# Designing a minibinder against a GatB/YqeY domain

The target is a GatB/YqeY domain-containing protein from the Microgenomates group.

Target sequence: MLSADRIKAEMVAAMKSGDALKVSVLRMLISALGYKQIDVQRDLTDEDVTVVVQNEAKKRREAIESFAKAGRTESVAKEKRELEILQAYLPK

Starting binder: DDNEAKEEIIWLLKKIDEVMMAIEDRLEKGGFDENSDETIEYVERMAGFIDIILTPPNLEEKIERMKELLEMLEEFLEEFEEEEEEEER

Computed backbone of the complex, before any changes:
Amino acid sequence: MLSADRIKAEMVAAMKSGDALKVSVLRMLISALGYKQIDVQRDLTDEDVTVVVQNEAKKRREAIESFAKAGRTESVAKEKRELEILQAYLPK
Amino acid sequence: DDNEAKEEIIWLLKKIDEVMMAIEDRLEKGGFDENSDETIEYVERMAGFIDIILTPPNLEEKIERMKELLEMLEEFLEEFEEEEEEEER
Repeated sequence: MLSADRIKAEMVAAMKSGDALKVSVLRMLISALGYKQIDVQRDLTDEDVTVVVQNEAKKRREAIESFAKAGRTESVAKEKRELEILQAYLPK
Repeated sequence: DDNEAKEEIIWLLKKIDEVMMAIEDRLEKGGFDENSDETIEYVERMAGFIDIILTPPNLEEKIERMKELLEMLEEFLEEFEEEEEEEER
């Protein structure tokens, strides 16, 4: 379950490990949750969080496809790592 | 008006994201030293951001807290920029 305490712990852990990409992904996820909260005007449910994460993951999959067609291999690798980070927050 | 408050929160989210991204870039250059005062301060500001976002909606309170956070982040970022100018001189 994604909660304020878990997000904080994940951010702290990412900073301690020097994982700049995970810090960036978590920040972007928090911002996306902020937009979602404004839309629904209530406490976010686990389903709301799942939908936000799924949408962010979809953006990365689309970017991977586009960069691969353009031959941008480093960009593809970056997007794949971001996708892996986001997938950790999806139910299995 | 709820629409005006929502637009202001959207603007603040964008501004906070931009400033946080700039701070993260500076911290990455320093290696994200978990014991540095700078890293500790950024973690504290991020925790405040998370709390603001996940708190039940009170639009006026969110706006006030987001404005305070943005001001603290901008002041924090300015410290990095001042250090860079001094080193170049």

Every structure and every effect on binding here is a computed prediction, not a measurement.

## The two helices facing the target

Q: How do p.Lys14Tyr, p.Met46Arg and p.Ile50Ala affect the starting binder?

A: The variant is predicted to underperform it badly and is dropped. Met46 lies against target Met11 and Arg27. Arg46 keeps both and hydrogen-bonds to the target's Val23 backbone, but probably suffers repulsion from Arg27. Also on helix 2, Ala50 gives up target Ala4, Ile7 and Ile30, touching only Lys8.

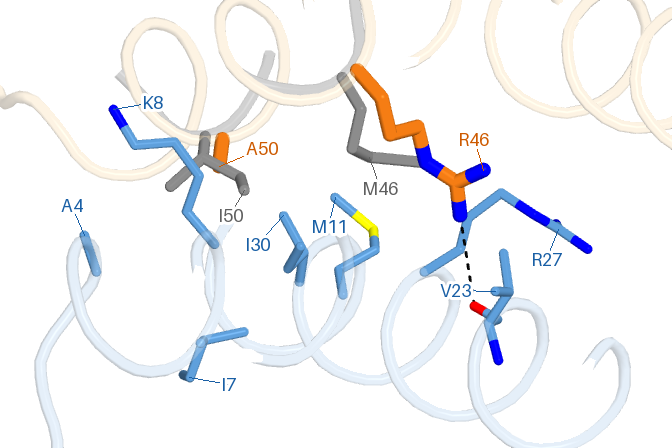
Swaps p.Met46Arg and p.Ile50Ala, with old side chains gray, new ones orange, and target residues including Ile7, Met11 and Arg27 blue. The close-ups each come from a single predicted structure, whose polar contacts are dashed; a bond that most other predictions lack is treated as absent in the text.

Q: Where do p.Asp17His, p.Glu28Asp, p.Ile50Val and p.Leu54Phe land the design relative to the start?

A: Above it in the prediction, so all four carry forward. Leu54 reached only target Ala4, while Phe54 adds Ile7, Leu33 and Leu44, plausibly burying more hydrophobic surface. On helix 1, His17 trades a salt bridge with target Arg27 for hydrogen bonds and packing with Arg27 and Ser31. No single swap can take the credit.

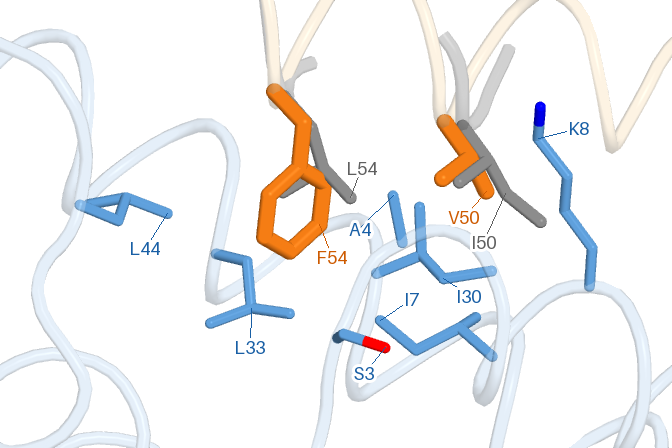
Swaps p.Leu54Phe and p.Ile50Val beside target Ala4, Ile7, Ile30, Leu33 and Leu44.

Q: Are p.Glu24Lys, p.Ala47Ile and p.Ile53Leu expected to increase affinity over the best design so far?

A: No, a large decrease is expected, and they are discarded. The binder cannot be placed reliably, so its new contacts are unknown. Glu24 on helix 1 had formed a salt bridge with target Arg27, making the charge reversal one suspect.

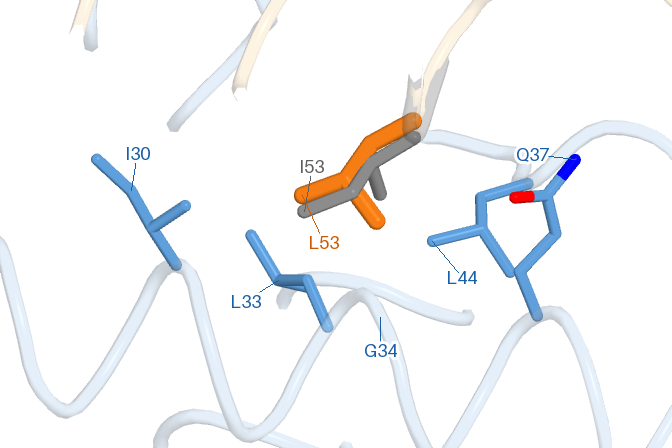
Swap p.Ile53Leu near target Ile30, Leu33 and Gly34.

Q: Could you say whether p.Phe32Trp, p.Phe49His and p.Phe54Glu are favourable for predicted binding?

A: They are strongly unfavourable and are not kept. Trp32, in the binder's loop, adds target Gly18 and Val23, and His49 still meets target Ile30. Glu54, however, retains only target Ala4, suggesting that a carboxylate suits the ring's hydrophobic site poorly.

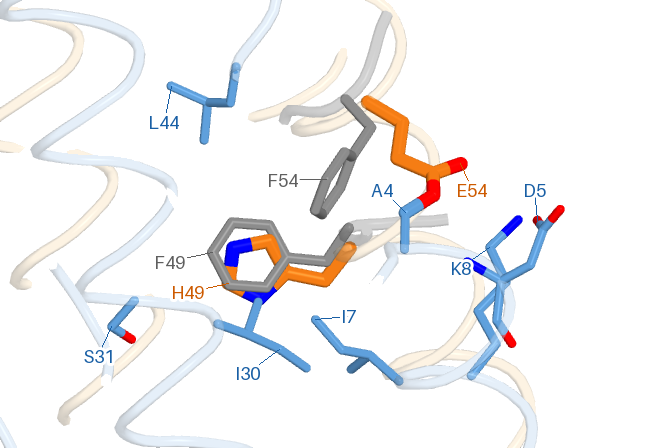
Swaps p.Phe54Glu and p.Phe49His with target Ala4, Ile7, Ile30 and Leu44.

Q: With p.Leu13Ser, p.Glu24Met, p.Val43Ala and p.Met46Phe, does the modelled binder hold on as well as before?

A: No, it is predicted to hold far less well, and the best design so far stands. Ser13 loses leucine's packing against target Gly34 and Tyr35, Ala43 only grazes target Met15, and Met24 cannot form the salt bridge to target Arg27. Phe46 adds target Ile7, apparently too little to compensate.

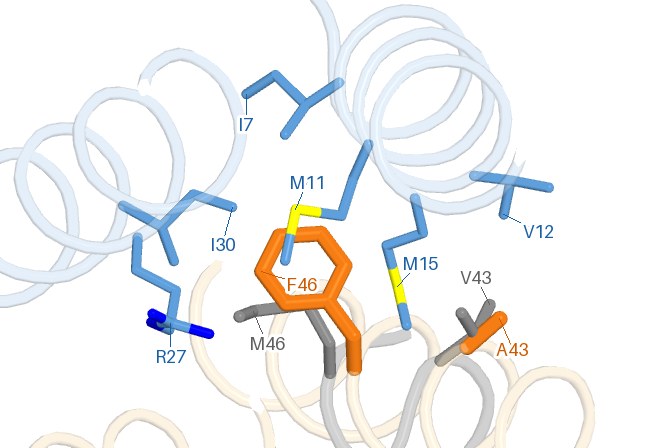
Swaps p.Met46Phe and p.Val43Ala beside target Ile7, Met11, Met15 and Ile30.

Q: How does a variant with p.Met21Phe, p.Glu34Asp and p.Phe49Glu compare with the best design so far?

A: It is predicted to underperform by a wide margin and is set aside. The old side chains rested on target Arg27, Lys16 and Ile30, respectively. A charge beside Ile30 could be costly, but no dependable bound structure emerges to explain the result.

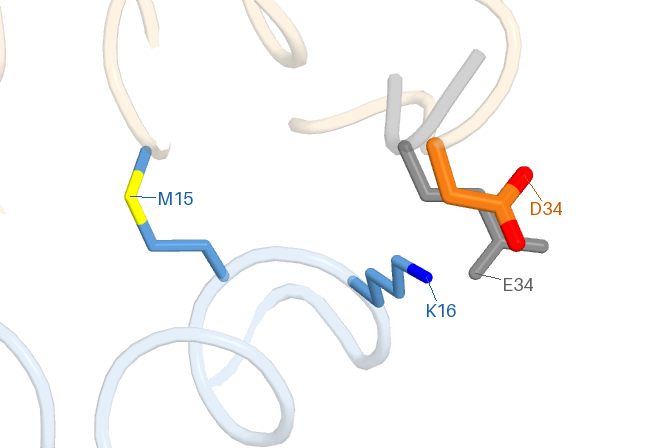
Swap p.Glu34Asp near target Met15 and Lys16.

## Around the target's Gly34 and Tyr35

Q: Where does the variant with p.Ala47Leu, p.Ile53Val and p.Lys62Phe land?

A: About on par with the best design so far in the prediction, and it is not adopted. Leu47 adds target Val12. Val53 loses target Ile30 but makes a backbone hydrogen bond with target Gln37, while Phe62 on helix 3 replaces lysine's hydrogen bond to Gln37 with packing. The gains and losses may cancel.

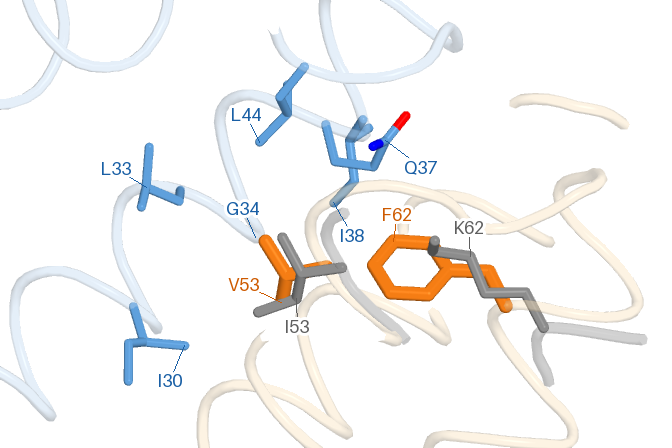
Swaps p.Ile53Val and p.Lys62Phe with target Ile30, Leu33, Gly34 and Gln37.

Q: Are p.Leu13Asp, p.Lys14Leu and p.Phe49Leu expected to raise affinity?

A: No, a steep fall is expected, so none is kept. The binder shifts, and Asp13 leaves target Gly34 and Tyr35 for a salt bridge with Arg27 and a hydrogen bond with Ser31. Binder Lys6 and Ile9 lose target Ile38, and Leu49 loses target Ile30. The new polar contacts seem a poor exchange for that packing.

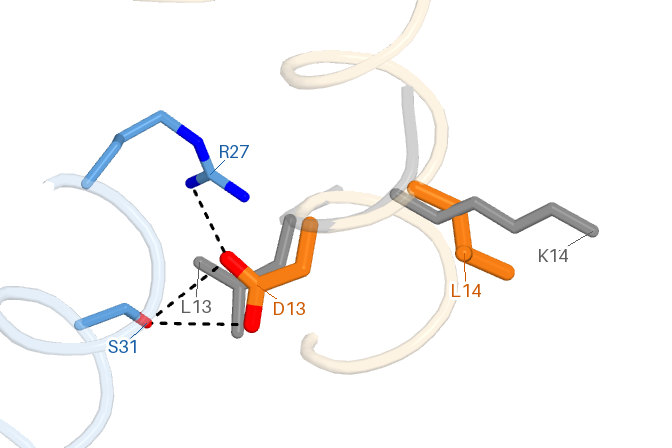
Swaps p.Leu13Asp and p.Lys14Leu near target Arg27 and Ser31, with the old binder laid onto the new pose.

Q: Would you call p.Leu13Gly with p.Phe32Trp a favourable step?

A: No, it is computed to be highly unfavourable and is abandoned. Trp32 again widens the loop's contacts, but Gly13 scarcely reaches target Tyr35. Glycine removes the side chain and may loosen helix 1, although the tryptophan, never tried alone, could also contribute.

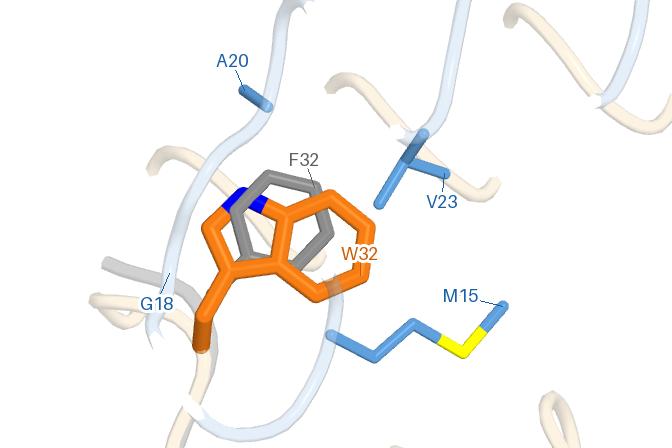
Swap p.Phe32Trp beside target Met15, Gly18, Ala20 and Val23.

## Helix 2 and the loop before it

Q: Does the modelled grip stay the same with p.Asp28Glu, p.Glu34Asp and p.Phe54Ala?

A: No, it is predicted to weaken, and the swaps are dropped. Glu28 settles against target Ala20, and Asp34 keeps target Lys16. Ala54 makes only glancing contacts where the ring covered target Ala4, Ile7, Leu33 and Leu44, so lost hydrophobic bulk is the likeliest cause.

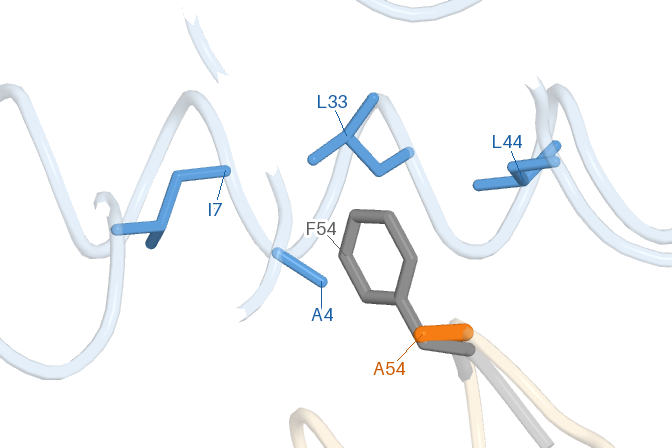
Swap p.Phe54Ala with target Ala4, Ile7, Leu33 and Leu44.

Q: What effect do p.Met20Gln, p.Leu27Lys, p.Val50Leu and p.Phe54His have?

A: The variant is predicted to fall far short of the best design so far and goes no further. Leu50 exchanges target Ala4 for Met11. His54 touches only target Ala4, suggesting that a smaller, polar ring cannot replace phenylalanine. Target Arg27 also loses its hydrogen bond to binder His17 and its salt bridge to Glu24.

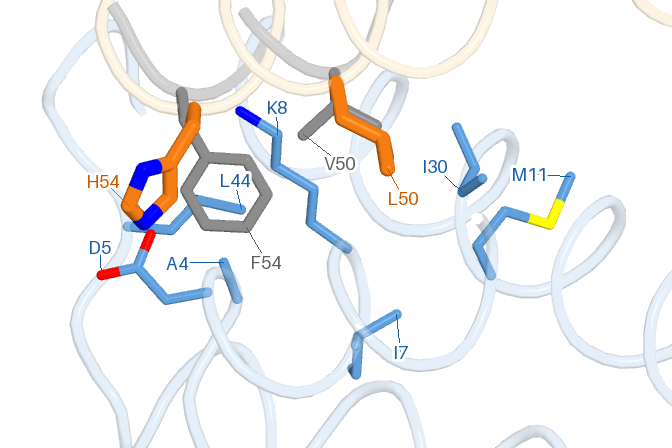
Swaps p.Phe54His and p.Val50Leu near target Ala4, Ile7, Met11 and Ile30.

Q: Where do p.Glu24Asp and p.Phe32Ile place the binder against the best design so far?

A: Far below it in the prediction, so neither stays. The shorter Asp24 preserves the salt bridge to target Arg27 but no longer lies against it or Val23. Ile32 meets target Gly18 instead of Met15 and Ala20. Keeping charge and hydrophobicity seems insufficient when reach and shape change.

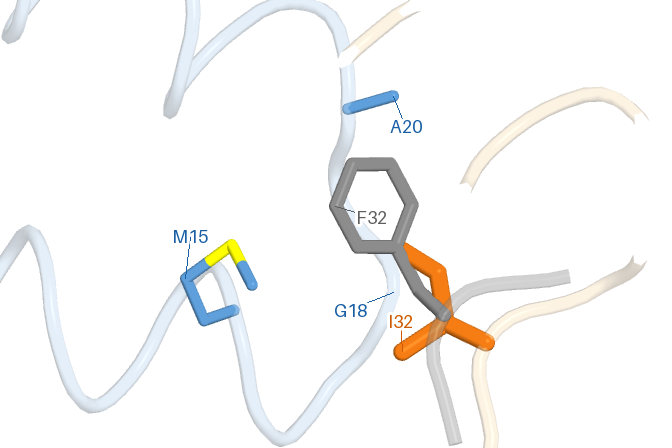
Swap p.Phe32Ile beside target Met15, Gly18 and Ala20.

Q: Should we expect higher affinity from p.Lys6Arg, p.Asp28Asn and p.Phe54Lys?

A: No, a decrease is expected, and they are left behind. Lys54 gains a salt bridge to target Asp5 but loses Ile7, Leu33 and Leu44, and the charge pair probably does not repay that packing. Arg6 keeps target Ile38 while losing Gln41.

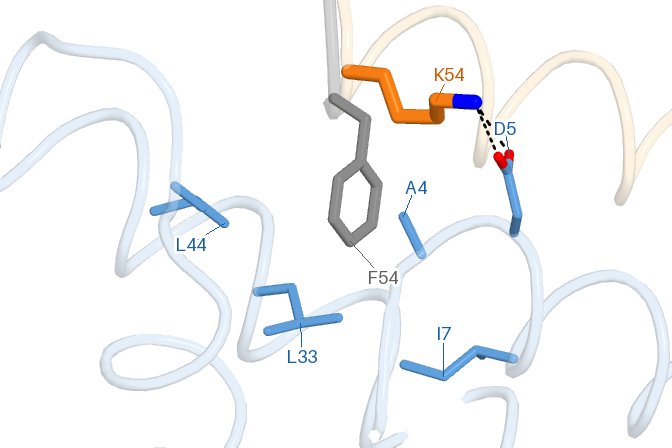
Swap p.Phe54Lys with target Ala4, Asp5, Ile7, Leu33 and Leu44.

Q: Could you say whether p.Glu34Leu and p.Val43Leu favour modelled binding?

A: Yes, they are predicted to be favourable and join the best design so far. Val43 touched only target Met15, whereas the longer Leu43 also reaches Met11 and Val12, plausibly filling this nonpolar surface better. Leu34 rests against target Lys16 as glutamate did, and its share of the gain is unresolved.

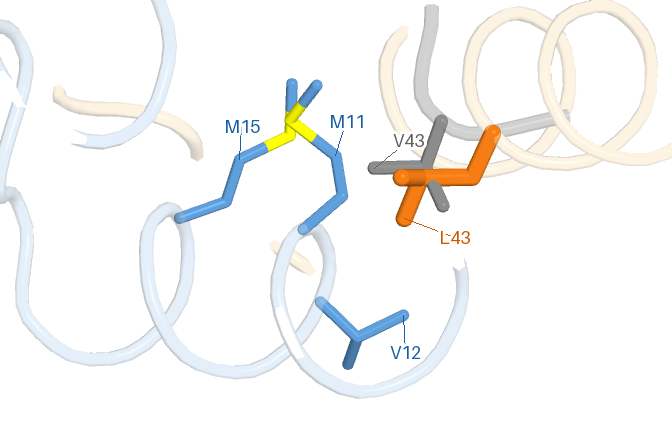
Swap p.Val43Leu beside target Met11, Val12 and Met15.

## The target helix from Ile30 to Ile38

Q: With p.Lys14Met, p.Phe49Ser and p.Ile53Phe, is the binder predicted to hold on as well as before?

A: No, far less well in the prediction, so these are rejected. Phe49 and Ile53 both lay against target Ile30, with Ile53 also covering Leu33 and Gly34. Serine may remove packing and phenylalanine may crowd the helix, but the new complex is too uncertain to tell.

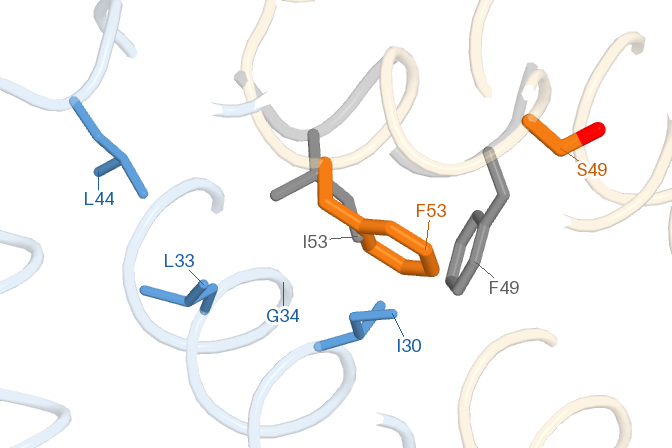
Swaps p.Ile53Phe and p.Phe49Ser near target Ile30, Leu33 and Gly34.

Q: How do p.Leu13Asn, p.Asp28Glu and p.Arg89Gln affect the best design so far?

A: The variant is predicted to outperform it, and all three are kept. Asn13 retains leucine's contacts with target Gly34 and Tyr35, which serine, aspartate and glycine did not, and adds a possibly helpful hydrogen bond to the target's Ser31 backbone. Glu28 restores the starting residue and its contact with target Ala20. Gln89 makes no lasting contact, and binder Phe54 loses target Leu44.

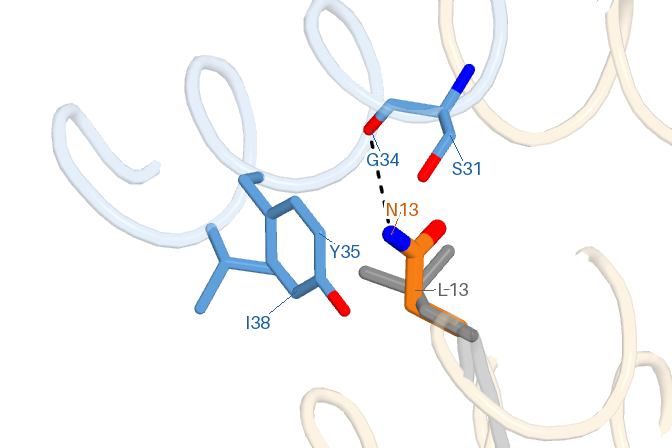
Swap p.Leu13Asn with target Ser31, Gly34, Tyr35 and Ile38.

## The whole interface

That step gives the best design overall, predicted to be far better than the start. It carries p.Leu13Asn, p.Asp17His, p.Glu34Leu, p.Val43Leu, p.Ile50Val and p.Leu54Phe.

Final binder: DDNEAKEEIIWLNKKIHEVMMAIEDRLEKGGFDLNSDETIEYLERMAGFVDIIFTPPNLEEKIERMKELLEMLEEFLEEFEEEEEEEEQ

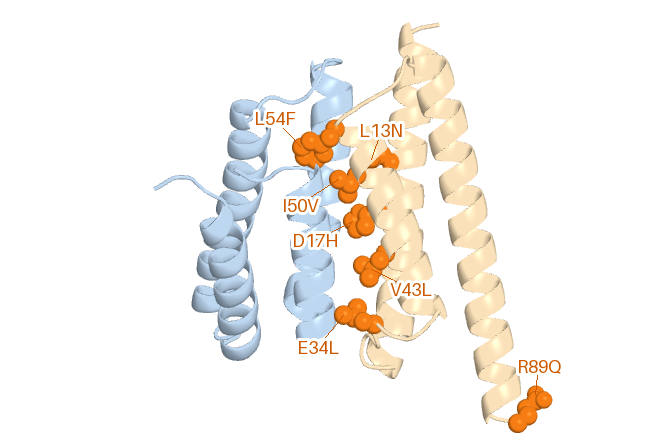
The final complex, with the target pale blue, the binder pale orange and side chains that differ from the start as orange spheres.

Because the swaps came in groups, each positional preference is an inference. The predictions favour a hydrophobic face on binder helix 2: Phe54 against target Ala4, Ile7 and Leu33, Leu43 against target Met11, Val12 and Met15, and Met46, Phe49, Val50 and Ile53 around target Ile30. In the binder's loop, they favour keeping Phe32 over target Met15 and Ala20.

On helix 1, they favour polar side chains that also pack: Asn13 by target Ser31, Gly34 and Tyr35, and His17 and Glu24 around target Arg27. They disfavour designs with small, polar or charged residues at binder position 54, polar ones at 49, tiny or acidic ones at 13, or positive charges at 24 or 46, close to target Arg27.